Engineer: An arginine on one helix of the target faces a cluster of the binder's acidic side chains. The target is a SUF system NifU family Fe-S cluster assembly protein from Pseudomonadota, and the design is a 70-residue minibinder.

Target: MTSTRERLGTTEKTCKLCRPTAYWVWESGLDQDHLKELISDHASHPRNKYQLEQATCTCHGKNPLCGDEITIQIRLSSCSSSIEKIAFLGRGCPISQASASIVTEVCSGLSSSDASALASHLRNVITTGDQSEMADHLESAWSQIEGLAAIQVNPSRVKCVMLAWHTLAHALRAPGKSNTVF

Starting binder: NEVRRVTAEEFDLMMYDFAVDAEEFADDYERNGPDNGEAGAAMIEAFEAKIARKFRLHMKRLFFRLEQLQ

Folding the sequences together gives this model.
């Protein structure tokens, strides 16, 4: 019933070859006021913002346009690539801080590959409006973050949303190294 | 005929998106690719299809913006 109607979203079928309205004015089913409150909460009350002891992976991310900086630290389980603990430090605009806070909440307990898949899917959705589905086992994690993809921001602010996610993905690719990414 | 109006920020976002895609593919290919043959070719074909699709989406976003500035 409602899921079918939501899956069809807009009913604008004036042109099969042309879907520019969907990609330019991307709207989710989420209220922008609720999304704004989520951002404000995580920016004002960041979760997991501290220096992580005995981190397995560390990466420093920097947005050269605005100077936002995020350090992501991850402790992986010794016997698997599961994220036991993840924390962040840094400073920046409310969007980048809120995104980092959300990253640390959602990715705790995930495998490295699943966390990387979430980051990639978020980027695909926010940059292009991609409607591809997440793998079933990631649906719960995706539902917690899909609101970030619905943020109506100019192109330069997309990097603010993605900074922590990009930094996370790099930390997971180079365990035991400290690097800086953009 | 309109080959302007792409802002530096729009172009940078598109290039950022593809650069991240390329990094992810290179890492995945290094880990899981090519003893060779069928698996490696399939990975390359999937990546090419992904990039082609995303390029079309990006161009539609840029084109829509240009039309709105008229």
């Amino acid at each position: 019933m409602t899921s079918t109607r939501e899956r069809l979203g807009t009913t604008e079928k004036t042109c099969k070859l042309c879907r520019p309205t969907a990609y330019w004015v991307w709207e989710s089913g989420l209220d922008q006021d609720h999304l704004k409150e989520l951002i404000s909460d995580h920016a004002s009350h960041p979760r997991n913002k501290y220096q992580l002891e005995q981190a397995t992976c560390t990466c420093h991310g920097k947005n050269p346009l605005c100077g936002d900086e995020i350090t992501i630290q991850i402790r992986l389980s010794s016997c698997s690539s599961s994220i036991e603990k993840i924390a962040f430090l840094g400073r920046g605009c409310p969007i980048s801080q809120a995104s980092a806070s959300i990253v640390t909440e959602v990715c705790s307990g995930l495998s490295s590959s699943d966390a990387s898949a979430l980051a990639s899917h978020l980027r695909n959705v926010i940059t292009t409006g991609d409607q591809s589905e997440m793998a079933d086992h990631l649906e719960s994690a995706w539902s917690q973050i899909e609101g970030l993809a619905a943020i109506q921001v100019n192109p330069s602010r997309v990097k603010c949303v993605m900074l922590a996610w990009h930094t996370l993905a790099h930390a997971l690719r180079a365990p035991g190294k400290s690097n800086t990414v953009f | 005929n309109e080959v302007r109006r792409v802002t530096a920020e729009e172009f940078d976002l598109m290039m950022y998106d593809f650069a991240v895609d390329a990094e992810e593919f290179a890492d995945d290919y290094e880990r899981n690719g090519p003893d060779n043959g069928e698996a490696g070719a399939a990975m390359i074909e999937a990546f090419e299809a992904k990039i082609a699709r995303k390029f079309r989406l990006h161009m539609k976003r840029l084109f829509f913006r240009l039309e709105q500035l008229q």

Analyst: That arginine is Arg123. All structures here are predicted, and each effect comes from comparing modelled interfaces, not from measurement.

Engineer: Take binder mutations His58Asp+Phe63His, in helix 2. His58 rests against target Thr128, while Phe63 has no lasting contact. Does this mutant retain less predicted affinity than the start?

Analyst: Yes, far less, and no reliable pose emerges. A carboxylate may be unwelcome against Thr128, or losing Phe63 may unsettle the binder itself.

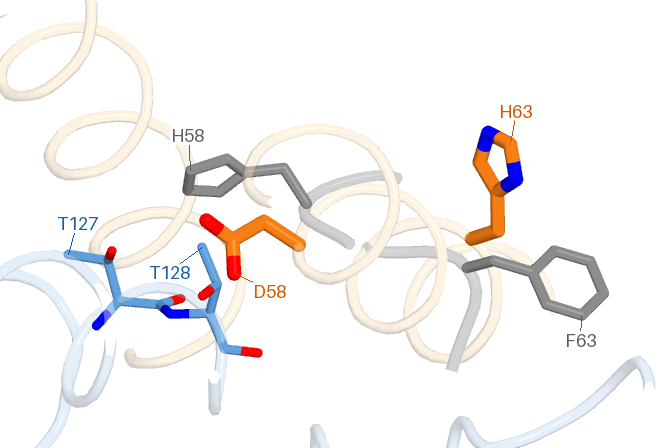
His58Asp+Phe63His on the earlier pose, with old side chains gray, new ones orange, and target Thr127 and Thr128 blue. Only one of the repeated predictions is pictured each time, with dashes for its possible hydrogen bonds; the text goes by what most predictions agree on, which may be fewer bonds.

Engineer: In Thr7Ile+Asp27Glu, on helix 1, Thr7 has no steady partner and Asp27 grazes target Arg173. Is the predicted binder stronger or weaker?

Analyst: Stronger, and it becomes the running best. Glu27 lies against Arg173 and forms a salt bridge, while Ile7 stays out of contact. Glutamate's extra methylene probably supplies the reach, though neither mutation appears alone.

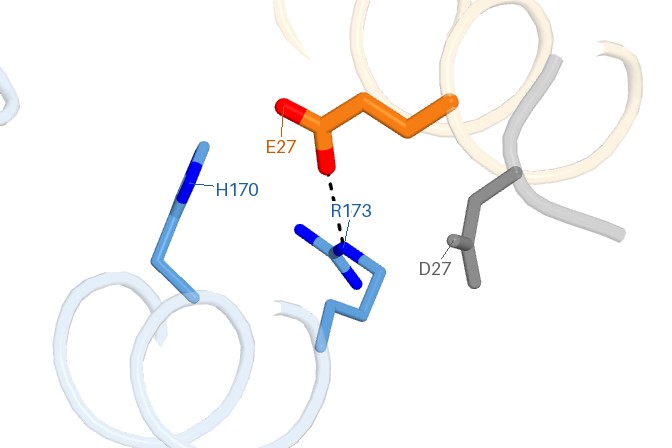
Asp27Glu beside target His170 and Arg173.

Engineer: Leu13Ile+Asp17Glu also changes helix 1. Leu13 touches target Thr127 and Val158, and Asp17 bonds with Arg123 and Thr127. Is that a predicted gain or loss?

Analyst: Seemingly a large loss, with no dependable pose. Both swaps preserve chemistry, so shape probably matters: isoleucine branches nearer the backbone, and glutamate carries its charge farther out.

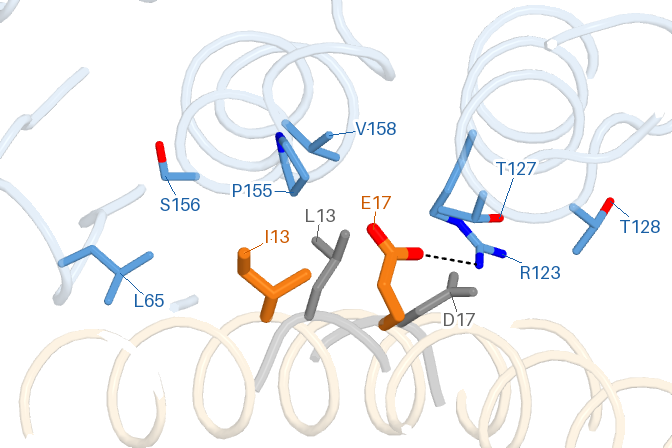
Leu13Ile+Asp17Glu near target Arg123, Thr127 and Val158.

Engineer: Consider Asp21Glu+Lys54Pro+Leu57Arg+Gln68Pro. Asp21 pairs with target Arg123, Lys54 hydrogen-bonds to Asn124, Lys54 and Leu57 touch Thr128, and Gln68 is unengaged. Does it retain less modelled affinity than the running best?

Analyst: Yes, much less, and its placement is uncertain. Proline lacks the backbone hydrogen that helices rely on, so disruption of helix 2 is plausible.

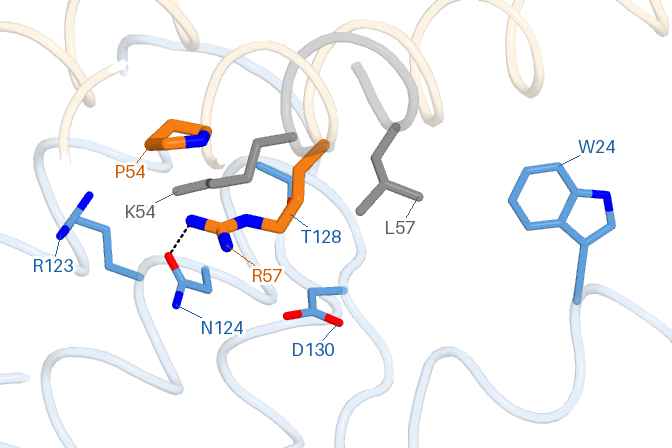
Lys54Pro+Leu57Arg near target Asn124, Thr128 and Asp130.

Engineer: Glu10Leu+Asp17Leu+Asp21Leu+Glu27Gln replaces helix 1 acids. Glu10 brushes target Pro155, both aspartates pair with Arg123, and Glu27 pairs with Arg173. Stronger or weaker in prediction?

Analyst: Far weaker, without a credible pose. Neutral side chains cannot form those salt bridges, which suggests that the target's arginines need acidic partners.

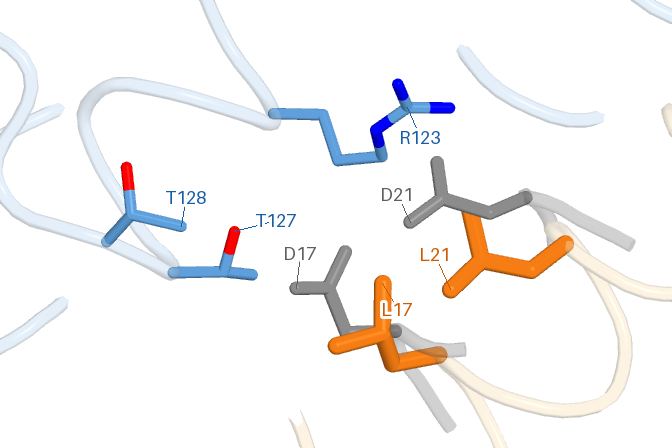
Asp17Leu+Asp21Leu facing target Arg123, Thr127 and Thr128.

Engineer: In Glu9Met+Glu23Asp, on the same helix, Glu9 skims target Pro155 and Glu23 hydrogen-bonds to His170. A computed gain or loss?

Analyst: Seemingly a loss. The binder shifts, and Met9 settles against target Asn154 and Pro155, but Asp23 has no steady partner. The shorter acid may fail to reach His170.

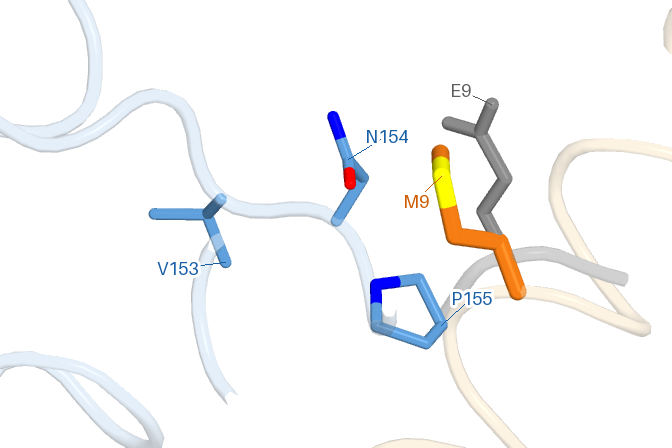
Glu9Met beside target Val153, Asn154 and Pro155.

Engineer: Tyr16Phe alters a helix 1 ring lying against target Arg123, Lys159 and Met162. Does this mutant retain less predicted affinity?

Analyst: No, it holds more, and Phe16 joins Ile7 and Glu27 in the running best. It keeps those contacts and adds target Phe182. This largely nonpolar patch probably suits a ring without a hydroxyl.

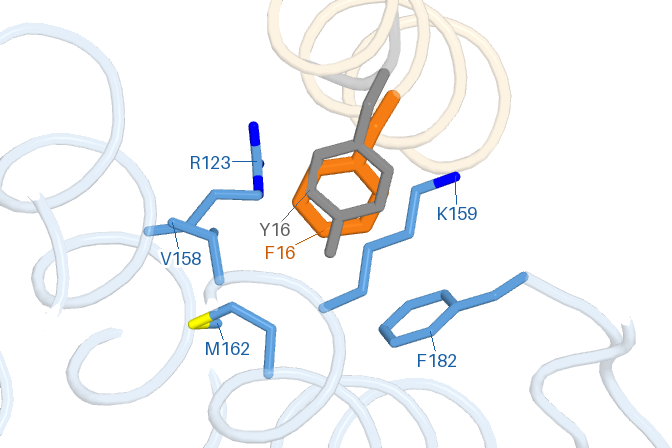
Tyr16Phe among target Arg123, Lys159, Met162 and Phe182.

Engineer: Phe16Trp+Ala19Glu+Ala39Leu+Ile44Arg changes that ring again, along with residues in both helices that lack stable target contacts. Which does the prediction describe, a stronger binder or a weaker one?

Analyst: A stronger one, so all four carry forward. Trp16 trades target Lys159 for His166 and keeps Arg123, Met162 and Phe182. Binder Glu24 gains a hydrogen bond to Ser120, and binder Arg61 to the Val153 backbone. The broader ring may fill the patch better, but its share cannot be separated.

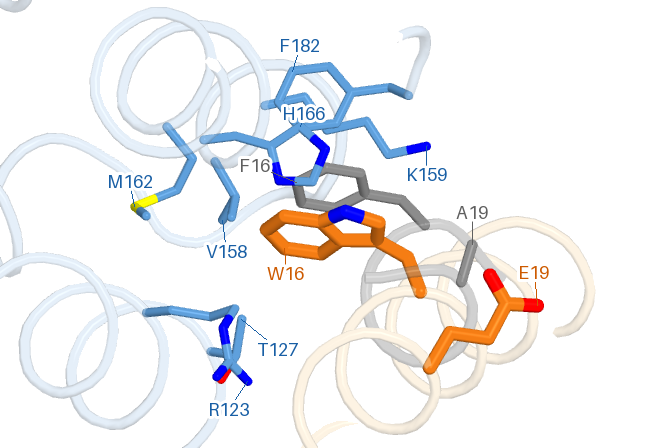
Phe16Trp+Ala19Glu with target Arg123, Met162, His166 and Phe182.

Engineer: Now take Glu24Phe+Leu57Glu+Arg61Asn+Phe64Leu. Glu24 bonds with target Ser120 and Arg123, Leu57 touches Thr128 and Asp130, Arg61 holds Val153, and Phe64 grazes Trp24. A modelled gain or loss?

Analyst: Seemingly a heavy loss. The pose moves, with Phe24 against target Ala169 and Arg173, Glu57 on Thr128, Leu64 on Pro20, and Asn61 making only glancing contact. Giving up the polar bonds of Glu24 and Arg61 probably contributes.

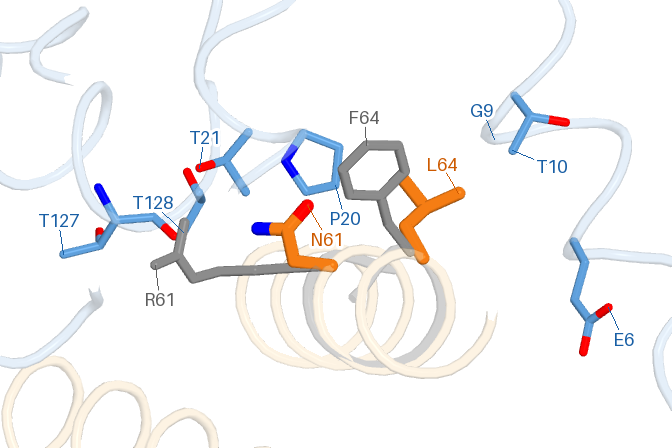
Arg61Asn+Phe64Leu near target Pro20, Thr127 and Thr128, with the old binder laid onto the new pose.

Engineer: In Asp17Gln+Val20Asn+Lys50Tyr+Leu57Gln, Asp17 and Val20 meet target Arg123, Lys50 has no regular partner, and Leu57 covers Thr128 and Asp130. Is it expected to retain less affinity?

Analyst: Yes, far less. Yet each new residue hydrogen-bonds to the target: Gln17 to Asn124 and Thr127, Asn20 to His166, Tyr50 to Asn124, and Gln57 to Asp130. These may not repay the lost Asp17 salt bridge and the cost of stripping water from polar groups.

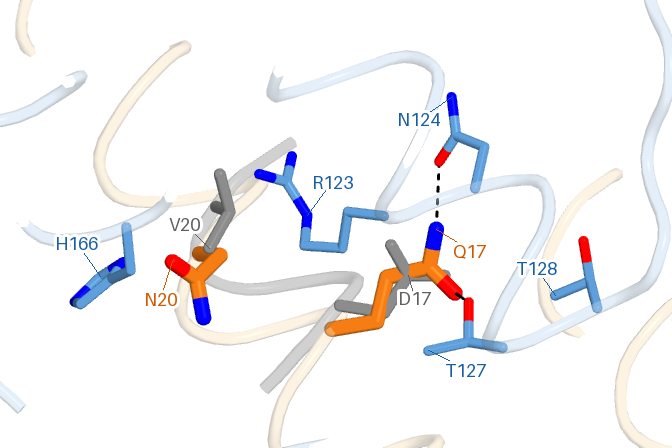
Asp17Gln+Val20Asn near target Arg123, Asn124, Thr127 and His166.

Engineer: Lys54Asp+Leu57Asn changes that same leucine and nearby Lys54, which bonds to target Asn124 close to the like charge of Arg123. A stronger or weaker predicted binder?

Analyst: Much weaker. Asp54 touches target Thr128 without pairing with Arg123, and Asn57 bonds to Tyr23 and the Thr128 backbone. Binder Arg53 loses its salt bridge to Asp130. Any relief from repulsion seems outweighed by disturbed helix 2 contacts.

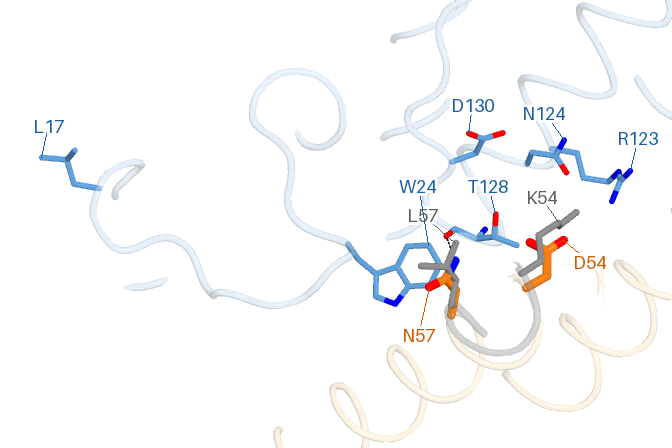
Lys54Asp+Leu57Asn near target Arg123, Asn124, Thr128 and Asp130.

Engineer: With Val20Glu+Lys50Tyr+Lys54Leu+Arg65Trp, the old Val20 touches target Arg123, Lys50 is unengaged, Lys54 bonds to Asn124, and Arg65 brushes Pro155. A gain or a loss for computed binding?

Analyst: Seemingly a large loss. In a shifted pose, Glu20 bonds with target His170 and Arg173, Tyr50 meets Leu17, Leu54 grazes Thr128, and Trp65 covers Val153 through Pro155. Binder Leu13 leaves Thr127 and binder Glu24 leaves Ser120, so the new contacts may displace better ones.

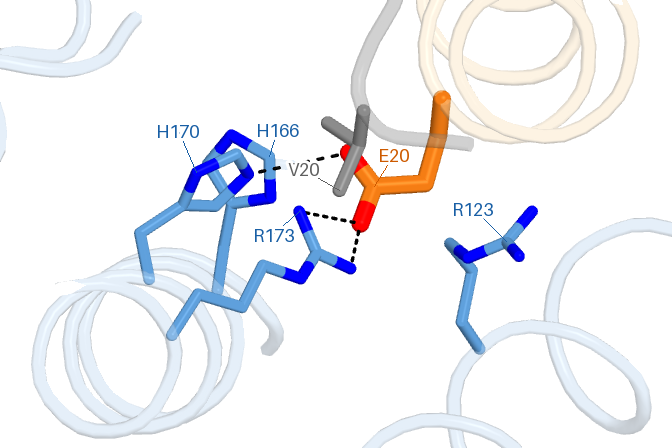
Val20Glu among target Arg123, His166, His170 and Arg173.

Engineer: Arg61Met+Arg65His replaces the helix 2 arginines that bond to target Val153 and skim Pro155, respectively. Does it retain less modelled affinity?

Analyst: Yes, it retains less. Met61 rests on target Pro20, and His65 finds no steady partner. Methionine's side chain cannot donate the hydrogen bond to the Val153 backbone, which may explain the decline.

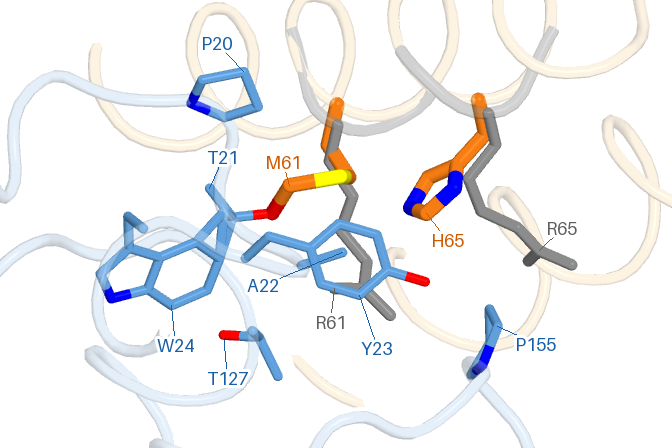
Arg61Met+Arg65His with target Pro20, Trp24 and Pro155.

Engineer: In Glu23Leu+Lys54Leu, Glu23 by now forms a salt bridge with target Arg173, and Lys54 bonds to Asn124. Is binding predicted to be stronger or weaker?

Analyst: Far weaker, with no trustworthy pose. Leucine can replace neither interaction, so both helices probably lose a polar anchor.

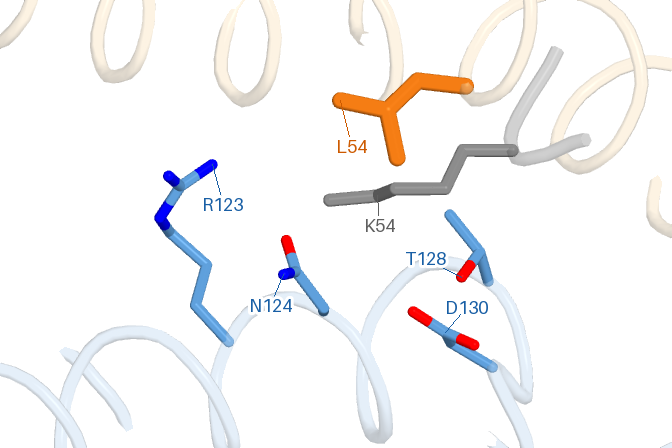
Lys54Leu near target Arg123, Asn124 and Thr128.

Engineer: Trp16Tyr restores the original ring where tryptophan contacts target Arg123, Met162, His166 and Phe182. A predicted gain or loss?

Analyst: Seemingly a large loss. Tyr16 picks up target Thr127 and Lys159 but loses His166, while binder Glu23 and Glu24 lose their bonds to Arg173 and Ser120. This single mutation isolates a preference for tryptophan over tyrosine, perhaps because the patch suits a broad ring with no hydroxyl.

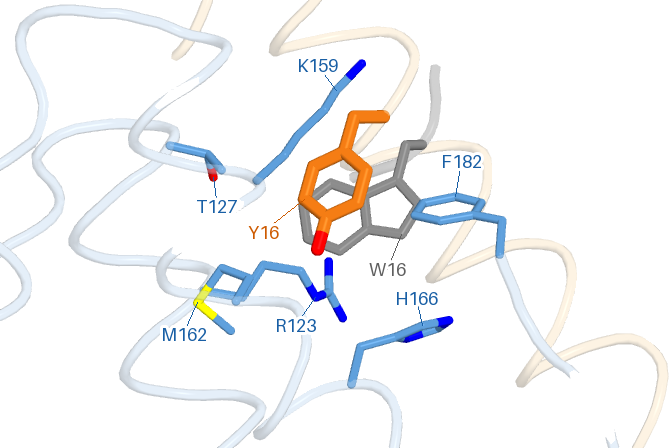
Trp16Tyr among target Lys159, Met162, His166 and Phe182.

Engineer: Consider Glu9Asp+Leu13Tyr+Glu23Asn+Lys50Arg. Glu9 touches target Pro155, Leu13 nestles among Thr127, Pro155 and Val158, Glu23 pairs with Arg173, and Lys50 has no steady partner. Does it retain less predicted affinity?

Analyst: Yes, far less, and it cannot be placed reliably, so no contacts explain the result. Tyrosine may crowd the leucine's niche, and asparagine cannot keep the salt bridge.

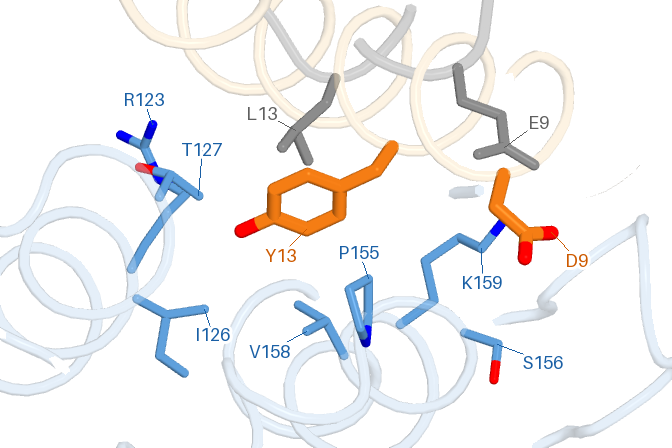
Glu9Asp+Leu13Tyr near target Thr127, Pro155 and Val158.

Engineer: Which design comes out best overall?

Analyst: The one carrying Thr7Ile+Tyr16Trp+Ala19Glu+Asp27Glu+Ala39Leu+Ile44Arg. It is predicted to bind far better than the start, with a confidently modelled interface.

Its sequence: NEVRRVIAEEFDLMMWDFEVDAEEFAEDYERNGPDNGELGAAMREAFEAKIARKFRLHMKRLFFRLEQLQ

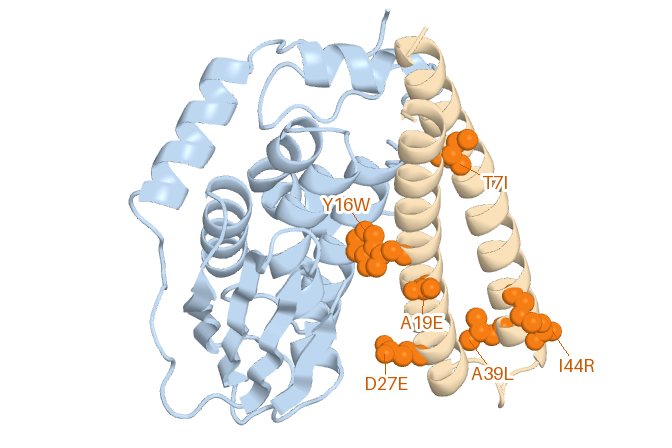
The whole final complex, with the target pale blue, the binder pale orange, and side chains that differ from the start as orange spheres.

Engineer: What does this target want from a binder?

Analyst: On helix 1, the predictions favor tryptophan at 16 against target Met162, His166 and Phe182, flanked by nonpolar Leu13 and Val20. They also favor acids facing the target's arginines: Asp17, Asp21 and Glu24 for Arg123, and the long Glu23 and Glu27 for Arg173. On helix 2, they favor keeping Arg53 by target Asp130 and Glu133, Lys54 by Asn124, Leu57 and His58 against Thr128, and Arg61 donating to the Val153 backbone.

Only position 16 is varied alone, so the other preferences are less certain. The predictions argue against tyrosine there, neutralizing the interface acids, reshaping Leu13 or Asp17, putting proline in helix 2, and trading nonpolar packing for extra hydrogen bonds.